Sequence edits to a nanobody modelled against a DNA repair methyltransferase

The target is methylated-DNA--[protein]-cysteine S-methyltransferase from Actinomycetota.

Target sequence: MAPDLSLGFTSVPTPLGELTIVATDDGIVASGFPADRGSFLAGVEERVGGRAARAERALAAAREDARAYFARTVRAFAVPADPRSAGTPFTRAVYEATIAVPYGELRTYGDVAAAAGRPRAWRAAGHALRVCPIELWIPCHRVVPAGPGFGTYGGHPERREFLLRLEGAI

Starting nanobody, numbered sequentially along the chain: EVQLVESGGGLVQAGGSLRLSCAASGFTFSYAYMGWYRQAPGKQRVVVASINGSGYITYPDSVKGRFTISRDNAKNTVYLQMNSLKPEDTAVYYCAKIGLITSGADHWGQGTQVTVSS

Co-folded model of the target and the binder:
């Protein structure tokens, strides 16, 4: 007998590729641009529990959030992110601080480490942001290393540059 | 354990106002998608207002402009301000925690009676 955990997913085309979005009843728990959706979903299932099923009607608002964001008709999302299943308590605090970074603005790893209550833990904050579990809904692209450049963004610096230019932050 | 406790119901004359409160415990309230539902005698329980963790609000047309949902995350409380009340608003009003994927309430309060006399 399997647990009754409602875990749903949907996909939506974007200029950055197909965005896969995974949610529970409490909000979005994962999003990204995986090369292999099956492996991406399996990883979320292991972390959160349950089995993801396609939930097109329930997640229509999340798809519209993504479409409107890339069309530059909205600056905020209707469907909330829920980062509580991701990482350590410090990592979750980093994601909460990152959610608070306004559209079109930048912060450093140090800024979000300080907002998360550990101002000297900027390397740990940087790591959490490079492995961002909920792309777009957690605006990890808005948080950059101090100094010149914008870092590697988990091996996809072109995504960060695209998103920052879309928002007019650069 | 999720607990939702409604208060503020009662008898009011048509055109009057009531403010309902729902005290929540047993879950992280600031993330929760909350709603108010009502059930008139012999009818289905239906949503009359909802508010998510980001502050997004929805109302059906039947109450839009008359009812206002709000939340106070510091007090773990959701409110329903009901103005310009009509006899057809007579119902038991329920506070609910809403599930995004299940597309409906997954936990309910005990309900509070609102009676609007003509």
């Amino acid at each position: 007998m399997a647990p009754d955990l409602s875990l749903g997913f949907t996909s939506v085309p974007t200029p950055l590729g197909e965005l896969t979005i995974v949610a529970t009843d409490d909000g979005i728990v994962a999003s990204g641009f995986p090369a292999d959706r099956g492996s991406f979903l399996a990883g979320v299932e292991e972390r959160v529990g349950g089995r993801a099923a396609r939930a097109e009607r329930a997640l229509a608002a999340a798809r519209e959030d993504a479409r409107a964001y890339f069309a530059r008709t909205v600056r905020a999302f209707a469907v909330p992110a829920d980062p509580r299943s991701a990482g350590t308590p410090f990592t979750r605090a980093v994601y909460e601080a990152t959610i608070a970074v306004p559209y079109g603005e930048l912060r450093t790893y140090g800024d979000v480490a300080a907002a998360a209550g550990r101002p000297r833990a900027w390397r740990a904050a940087g790591h959490a942001l490079r492995v961002c579990p909920i792309e777009l809904w957690i605006p990890c692209h808005r948080v950059v290393p101090a100094g010149p450049g914008f870092g590697t963004y988990g091996g996809h610096p072109e995504r960060r540059e695209f998103l920052l230019r879309l928002e007019g932050a650069i | 354990e999720v607990q939702l406790v409604e208060s503020g119901g009662g008898l009011v004359q048509a055109g009057g106002s009531l403010r309902l409160s729902c005290a929540a415990s047993g879950f992280t309230f600031s993330y929760a998608y909350m709603g108010w539902y009502r059930q008139a005698p012999g009818k289905q329980r239906v949503v009359v207002a909802s508010i998510n963790g980001s502050g997004y609000i929805t109302y059906p047309d039947s109450v839009k402009g008359r009812f206002t949902i709000s939340r106070d995350n510091a007090k773990n409380t959701v409110y329903l301000q009901m103005n310009s009340l009509k006899p057809e608003d007579t119902a038991v009003y329920y506070c609910a925690k809403i599930g995004l994927i299940t597309s409906g309430a997954d936990h309910w309060g005990q309900g509070t009676q609102v009676t609007v006399s003509s």

All structures and effects described here are computed predictions, and none has been confirmed by experiment.

The first design, I57T+I101R+S103G, is predicted to have much weaker affinity than the starting nanobody. Before the edits, I101 in the binder's CDR3 loop lies against target S6, A23, T24, D25 and L59, while binder S103 only grazes target A58 and binder I57 makes no lasting contact. The edited nanobody cannot be placed reliably. A long, charged arginine probably suits the partly nonpolar site poorly, although the edits are not tested separately. The starting nanobody remains the incumbent, the best design so far.

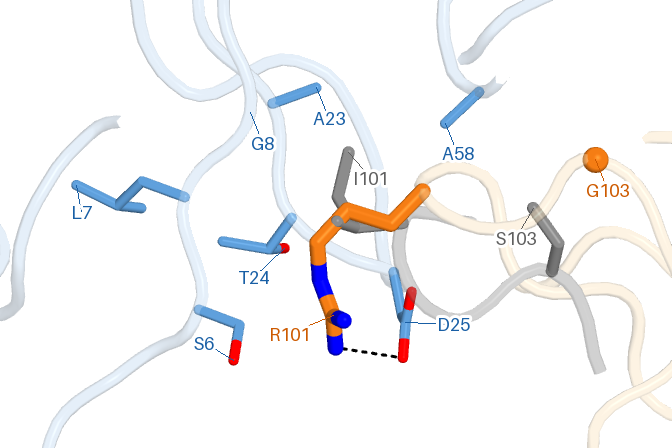
I101R and S103G near target S6, A23, D25 and A58, with old side chains in gray, new ones in orange and target residues in blue. Dashes in these pictures mark polar contacts in a single prediction; the text goes by what most predictions agree on, which may be fewer bonds.

With N52L+G53H in place, predicted binding is weaker than for the incumbent. N52 in the binder's CDR2 loop hydrogen-bonds to the backbone of target A78, and binder G53 has no stable partner. A leucine side chain cannot form that bond, which may explain the loss, but the new pose is too uncertain to interpret. The design is dropped.

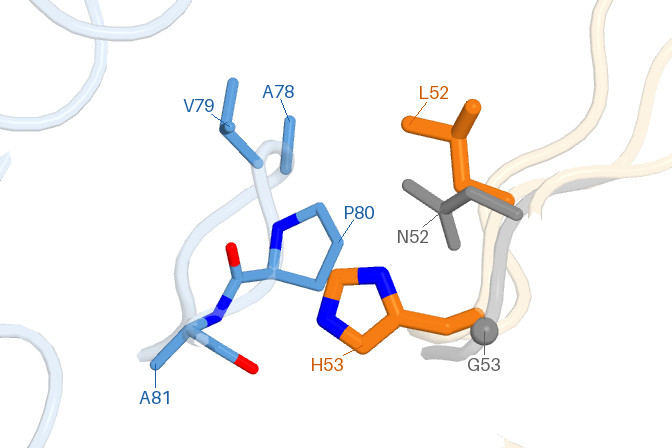
N52L and G53H, overlaid on the earlier pose beside target A78, V79, P80 and A81.

Modelling I98P+L100R+T102Q suggests far poorer binding. In the incumbent, binder L100 and T102 both hydrogen-bond to target D25 through their backbones, the T102 hydroxyl joins in, and L100 also rests on target G27 and L59. The variant has no dependable pose. Longer polar side chains, or a proline constraining the loop at the barely engaged position 98, may disrupt this arrangement around D25. The incumbent stands.

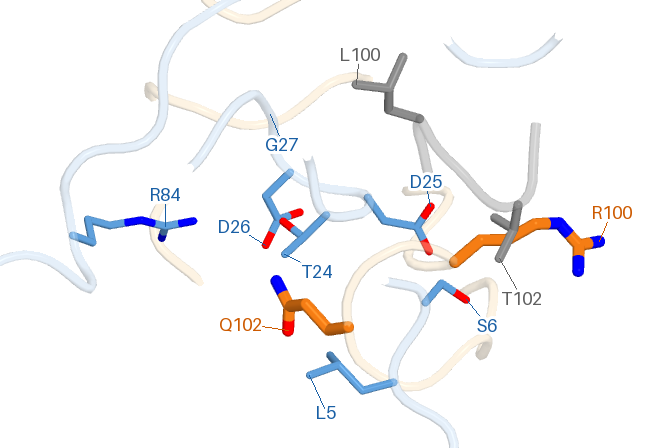
L100R and T102Q, overlaid on the earlier pose near target T24, D25, D26 and G27.

After N52L+S54D+T58N, the predicted affinity is higher, and this design becomes the incumbent. The pose shifts: binder position 52 exchanges its hydrogen bond to target A78 for leucine packing against target R57, and position 54, which only brushed target P80, now forms a salt bridge with R57. Binder position 58 stays out of steady contact. Arginine offers both an aliphatic stem and a positive tip, so leucine and aspartate plausibly complement it together, which could explain why N52L fares differently here. In CDR1, binder T28 gains target P80, and binder Y31 leaves target P83 and E96 for G27 and V79. Binder Y56 loses target A78.

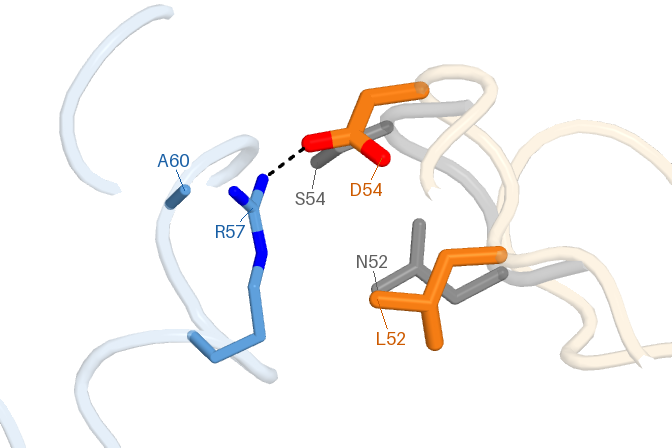
N52L and S54D near target R57 and A60, with the earlier binder overlaid on the new pose.

For Y31F+G99L+T102S, computed affinity is greatly diminished versus the incumbent. Binder Y31 hydrogen-bonds to the backbone of target T24 and lies against target D26, G27, V79 and P80. Phenylalanine keeps the ring but lacks the hydroxyl. Near target D25, leucine adds bulk at binder G99, and serine removes the methyl group of binder T102. With no reliable new pose, these possible causes cannot be distinguished, and the edits are discarded.

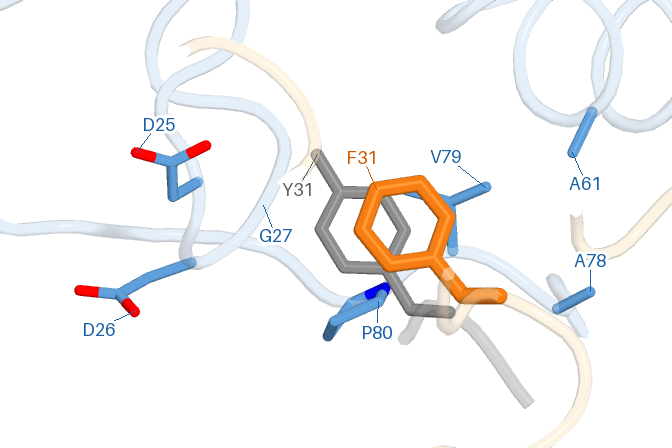
Y31F among target D26, G27, V79 and P80.

Swapping in D54Q+Y56R+G99T gives a much weaker predicted binder. In the incumbent, binder D54 pairs with target R57 and binder Y56 leans on the same residue. The edits remove the negative charge and introduce a positive one beside that arginine, so repulsion is a reasonable inference, although the modelled complex is uncertain. Threonine at binder position 99 may also strain CDR3. None of the edits is kept.

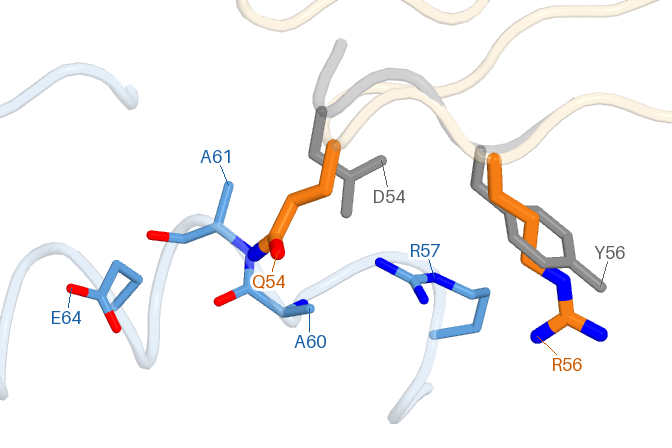
Y56R and D54Q, overlaid on the earlier pose near target R57, A60, A61 and E64.

Y33P+G53H+I98L is predicted to improve affinity, and all three edits are carried forward. Where glycine had no steady contact, binder H53 now lies against the helical target residues A60 and A61 and hydrogen-bonds to the A61 backbone. Small alanines plausibly leave room for the ring. Binder positions 33 and 98 have no stable contacts before or after, but could contribute by shaping the loops. Binder T28 and Y31 gain target A78 while losing target P80 and G27, respectively. Binder L100 regains a backbone-to-backbone bond with target D25, and binder I101 loses target L7. The incumbent now holds both N52L and G53H, the pair that was unfavorable in the starting nanobody, so their value appears to depend on the surrounding residues.

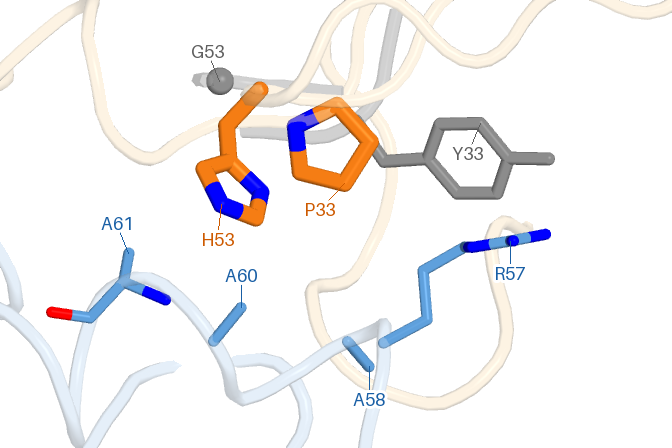
G53H and Y33P, shown with target R57, A58, A60 and A61.

With Y31F+H53D+I101M in place, modelled binding is far weaker than for the incumbent. The edits touch separate patches: binder Y31 on target A78 to P80, binder H53 on target A60 and A61, and binder I101 among target S6, G8, A23 to D25 and L59. No trustworthy pose results. Aspartate may be a poor partner for alanines, and flexible methionine may fit less snugly than branched isoleucine. The incumbent is retained.

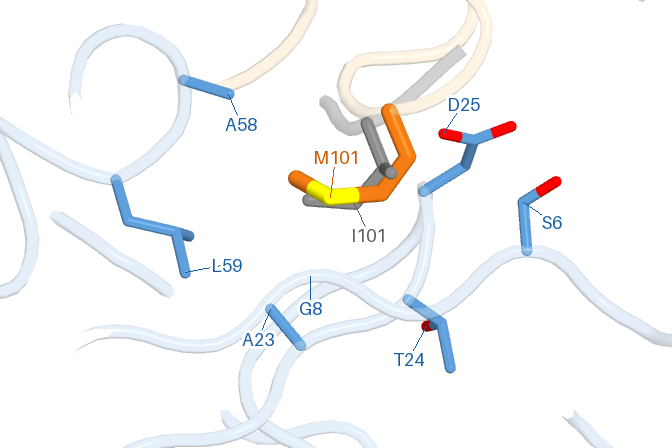
I101M among target S6, G8, A23, T24 and L59.

Evaluating P33D+G99I suggests much poorer binding. Binder P33 has no persistent target contact, binder G99 only skims target D25, and the variant's placement is unresolved, so contacts do not explain the result. The loops may depend on the rigidity of proline or on the small size and backbone freedom of glycine. Both edits are rejected.

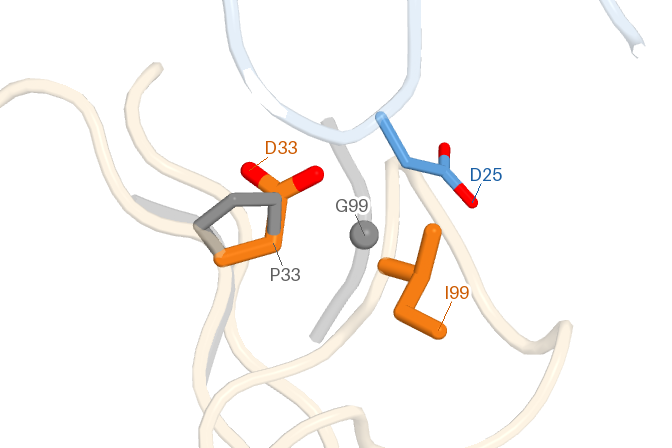
G99I and P33D, overlaid on the earlier pose with target D25.

After H53M+D54Y+L100M, the expected affinity is much lower. Tyrosine cannot reproduce the salt bridge from binder D54 to target R57, and methionine lacks the polar ring that binder H53 presents to target A61. Binder L100, which sits against target D25 and L59, stays hydrophobic but loses its branched shape. Any of these changes could matter, since no clear pose emerges. The incumbent is unchanged.

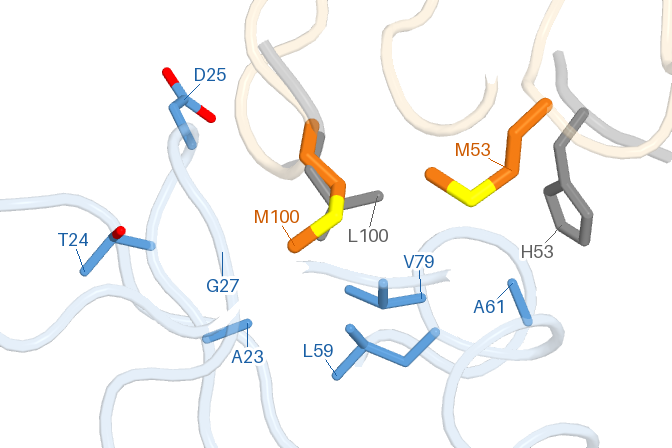
L100M and H53M near target D25, G27, L59 and A61.

For H53G+G99S+I101T, predicted affinity is sharply diminished versus the incumbent. Returning binder position 53 to glycine removes the side chain that meets target A60 and A61. Threonine keeps the branching of binder I101 but offers less nonpolar surface to target A23 and L59, and serine adds a side chain at binder position 99, near target D25. Lost packing is a likely cause, though the variant has no well-defined pose. The design is set aside.

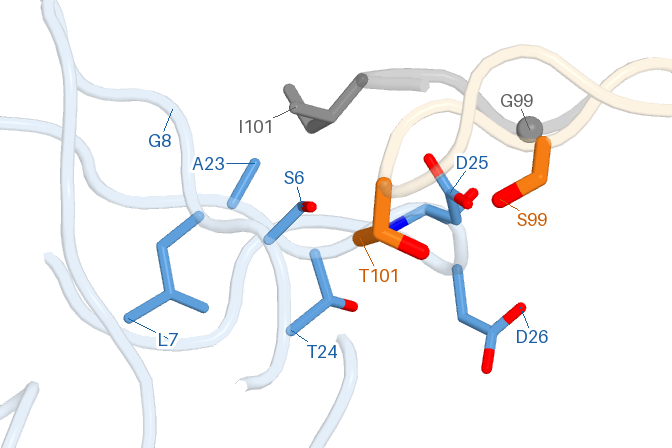
I101T and G99S, overlaid on the earlier pose near target S6, A23, T24 and D25.

Swapping in S30F+Y31L+I101N leaves a far weaker binder in the prediction. Binder S30 only brushes target A78, while its neighbor Y31 covers target A78, V79 and P80. The edits move the aromatic ring one position along CDR1 and put a polar amide into the site occupied by binder I101. Either change could spoil the fit, but the new contacts cannot be assigned with confidence. The incumbent stays.

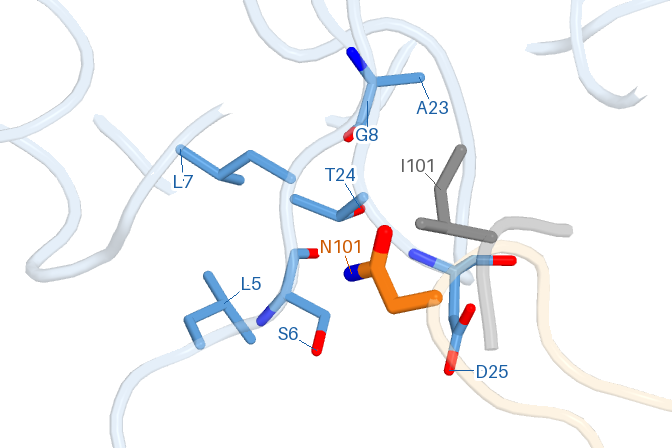
I101N, overlaid on the earlier pose among target S6, G8, A23 and T24.

I57T+S103L is predicted to improve affinity and becomes the incumbent. Binder position 57 still has no steady contact, and binder L103, like the serine before it, only grazes target D25. Binder H53 loses its hydrogen bond to target A61 while keeping its packing, so the contacts do not account for the gain. The presence of I57T here suggests that it was not the main liability in the first design, although the background differs.

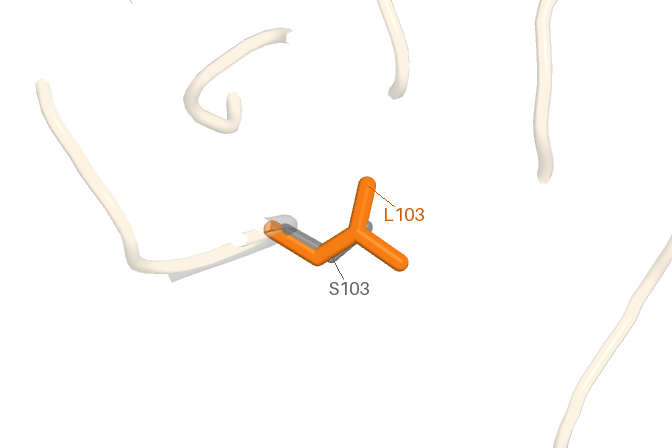
S103L, with no target residue close enough to be drawn.

With H53W+I101F in place, computed binding is much weaker than for the incumbent. Binder W53 keeps target A60 and A61 and extends to E64. Binder F101 reaches target L7, A55 and A58 but loses target A23 and the backbone hydrogen bond to target D25. Binder T28 and L100 also lose target A78 and L59, respectively. The larger rings seem to reach new residues at the cost of the existing fit, and neither edit is kept.

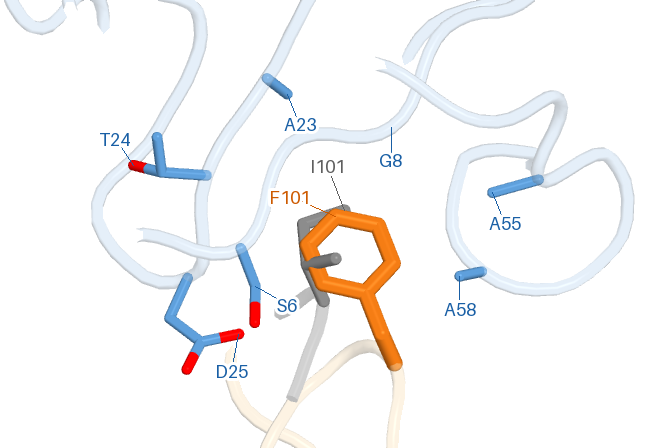
I101F among target S6, A23, D25, A55 and A58.

Modelling L100Y+I101Y suggests far poorer binding. Binder L100 and I101 both rest on target L59 while their backbones bond to target D25. The variant cannot be positioned with confidence, but bulky tyrosines plausibly keep the loop from approaching closely enough to form those bonds. The edits are discarded.

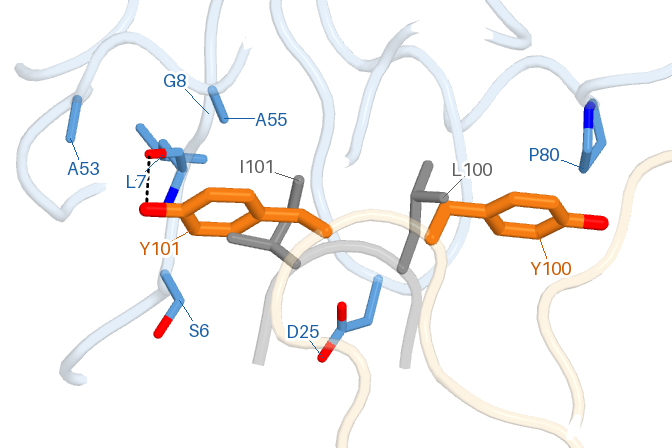
I101Y and L100Y near target S6, G8, D25, A55 and P80.

The best design overall is Y33P+N52L+G53H+S54D+I57T+T58N+I98L+S103L. It has a confidently modelled interface and is predicted to bind far better than the starting nanobody.

Final sequence: EVQLVESGGGLVQAGGSLRLSCAASGFTFSYAPMGWYRQAPGKQRVVVASILHDGYTNYPDSVKGRFTISRDNAKNTVYLQMNSLKPEDTAVYYCAKLGLITLGADHWGQGTQVTVSS

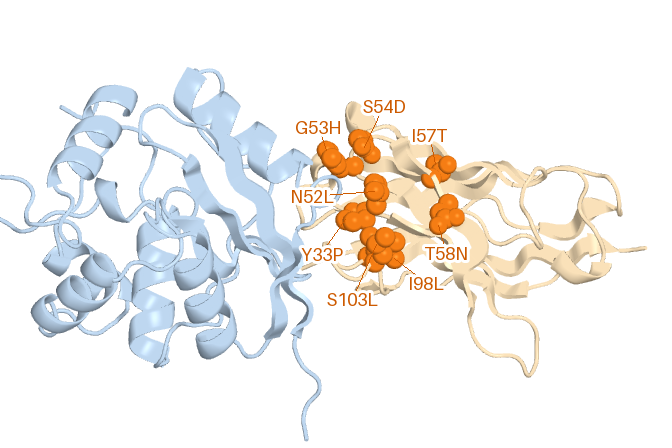
The final complex, with the target in pale blue, the binder in pale orange and side chains that differ from the start as orange spheres.

The predictions favor a binder whose CDR3 backbone at positions 100 to 102 hydrogen-bonds to target D25, supported by the hydroxyl of binder T102. Branched aliphatic side chains suit this loop, with binder L100 against target L59 and binder I101 among target S6, G8, A23, T24 and L59. In CDR2, they favor surrounding target R57 with nonpolar L52, acidic D54 and aromatic Y56, and placing the modest ring of H53 on target A60 and A61. In CDR1, binder Y31 covers target A78 to P80, with binder T28 also on A78.

The predictions disfavor designs that put aromatic, polar, charged or methionine side chains at binder positions 100 and 101, replace binder Y31 or G99, or remove the negative charge facing target R57. Because every design combines several edits, these preferences are inferred from combinations and are not established for any single residue.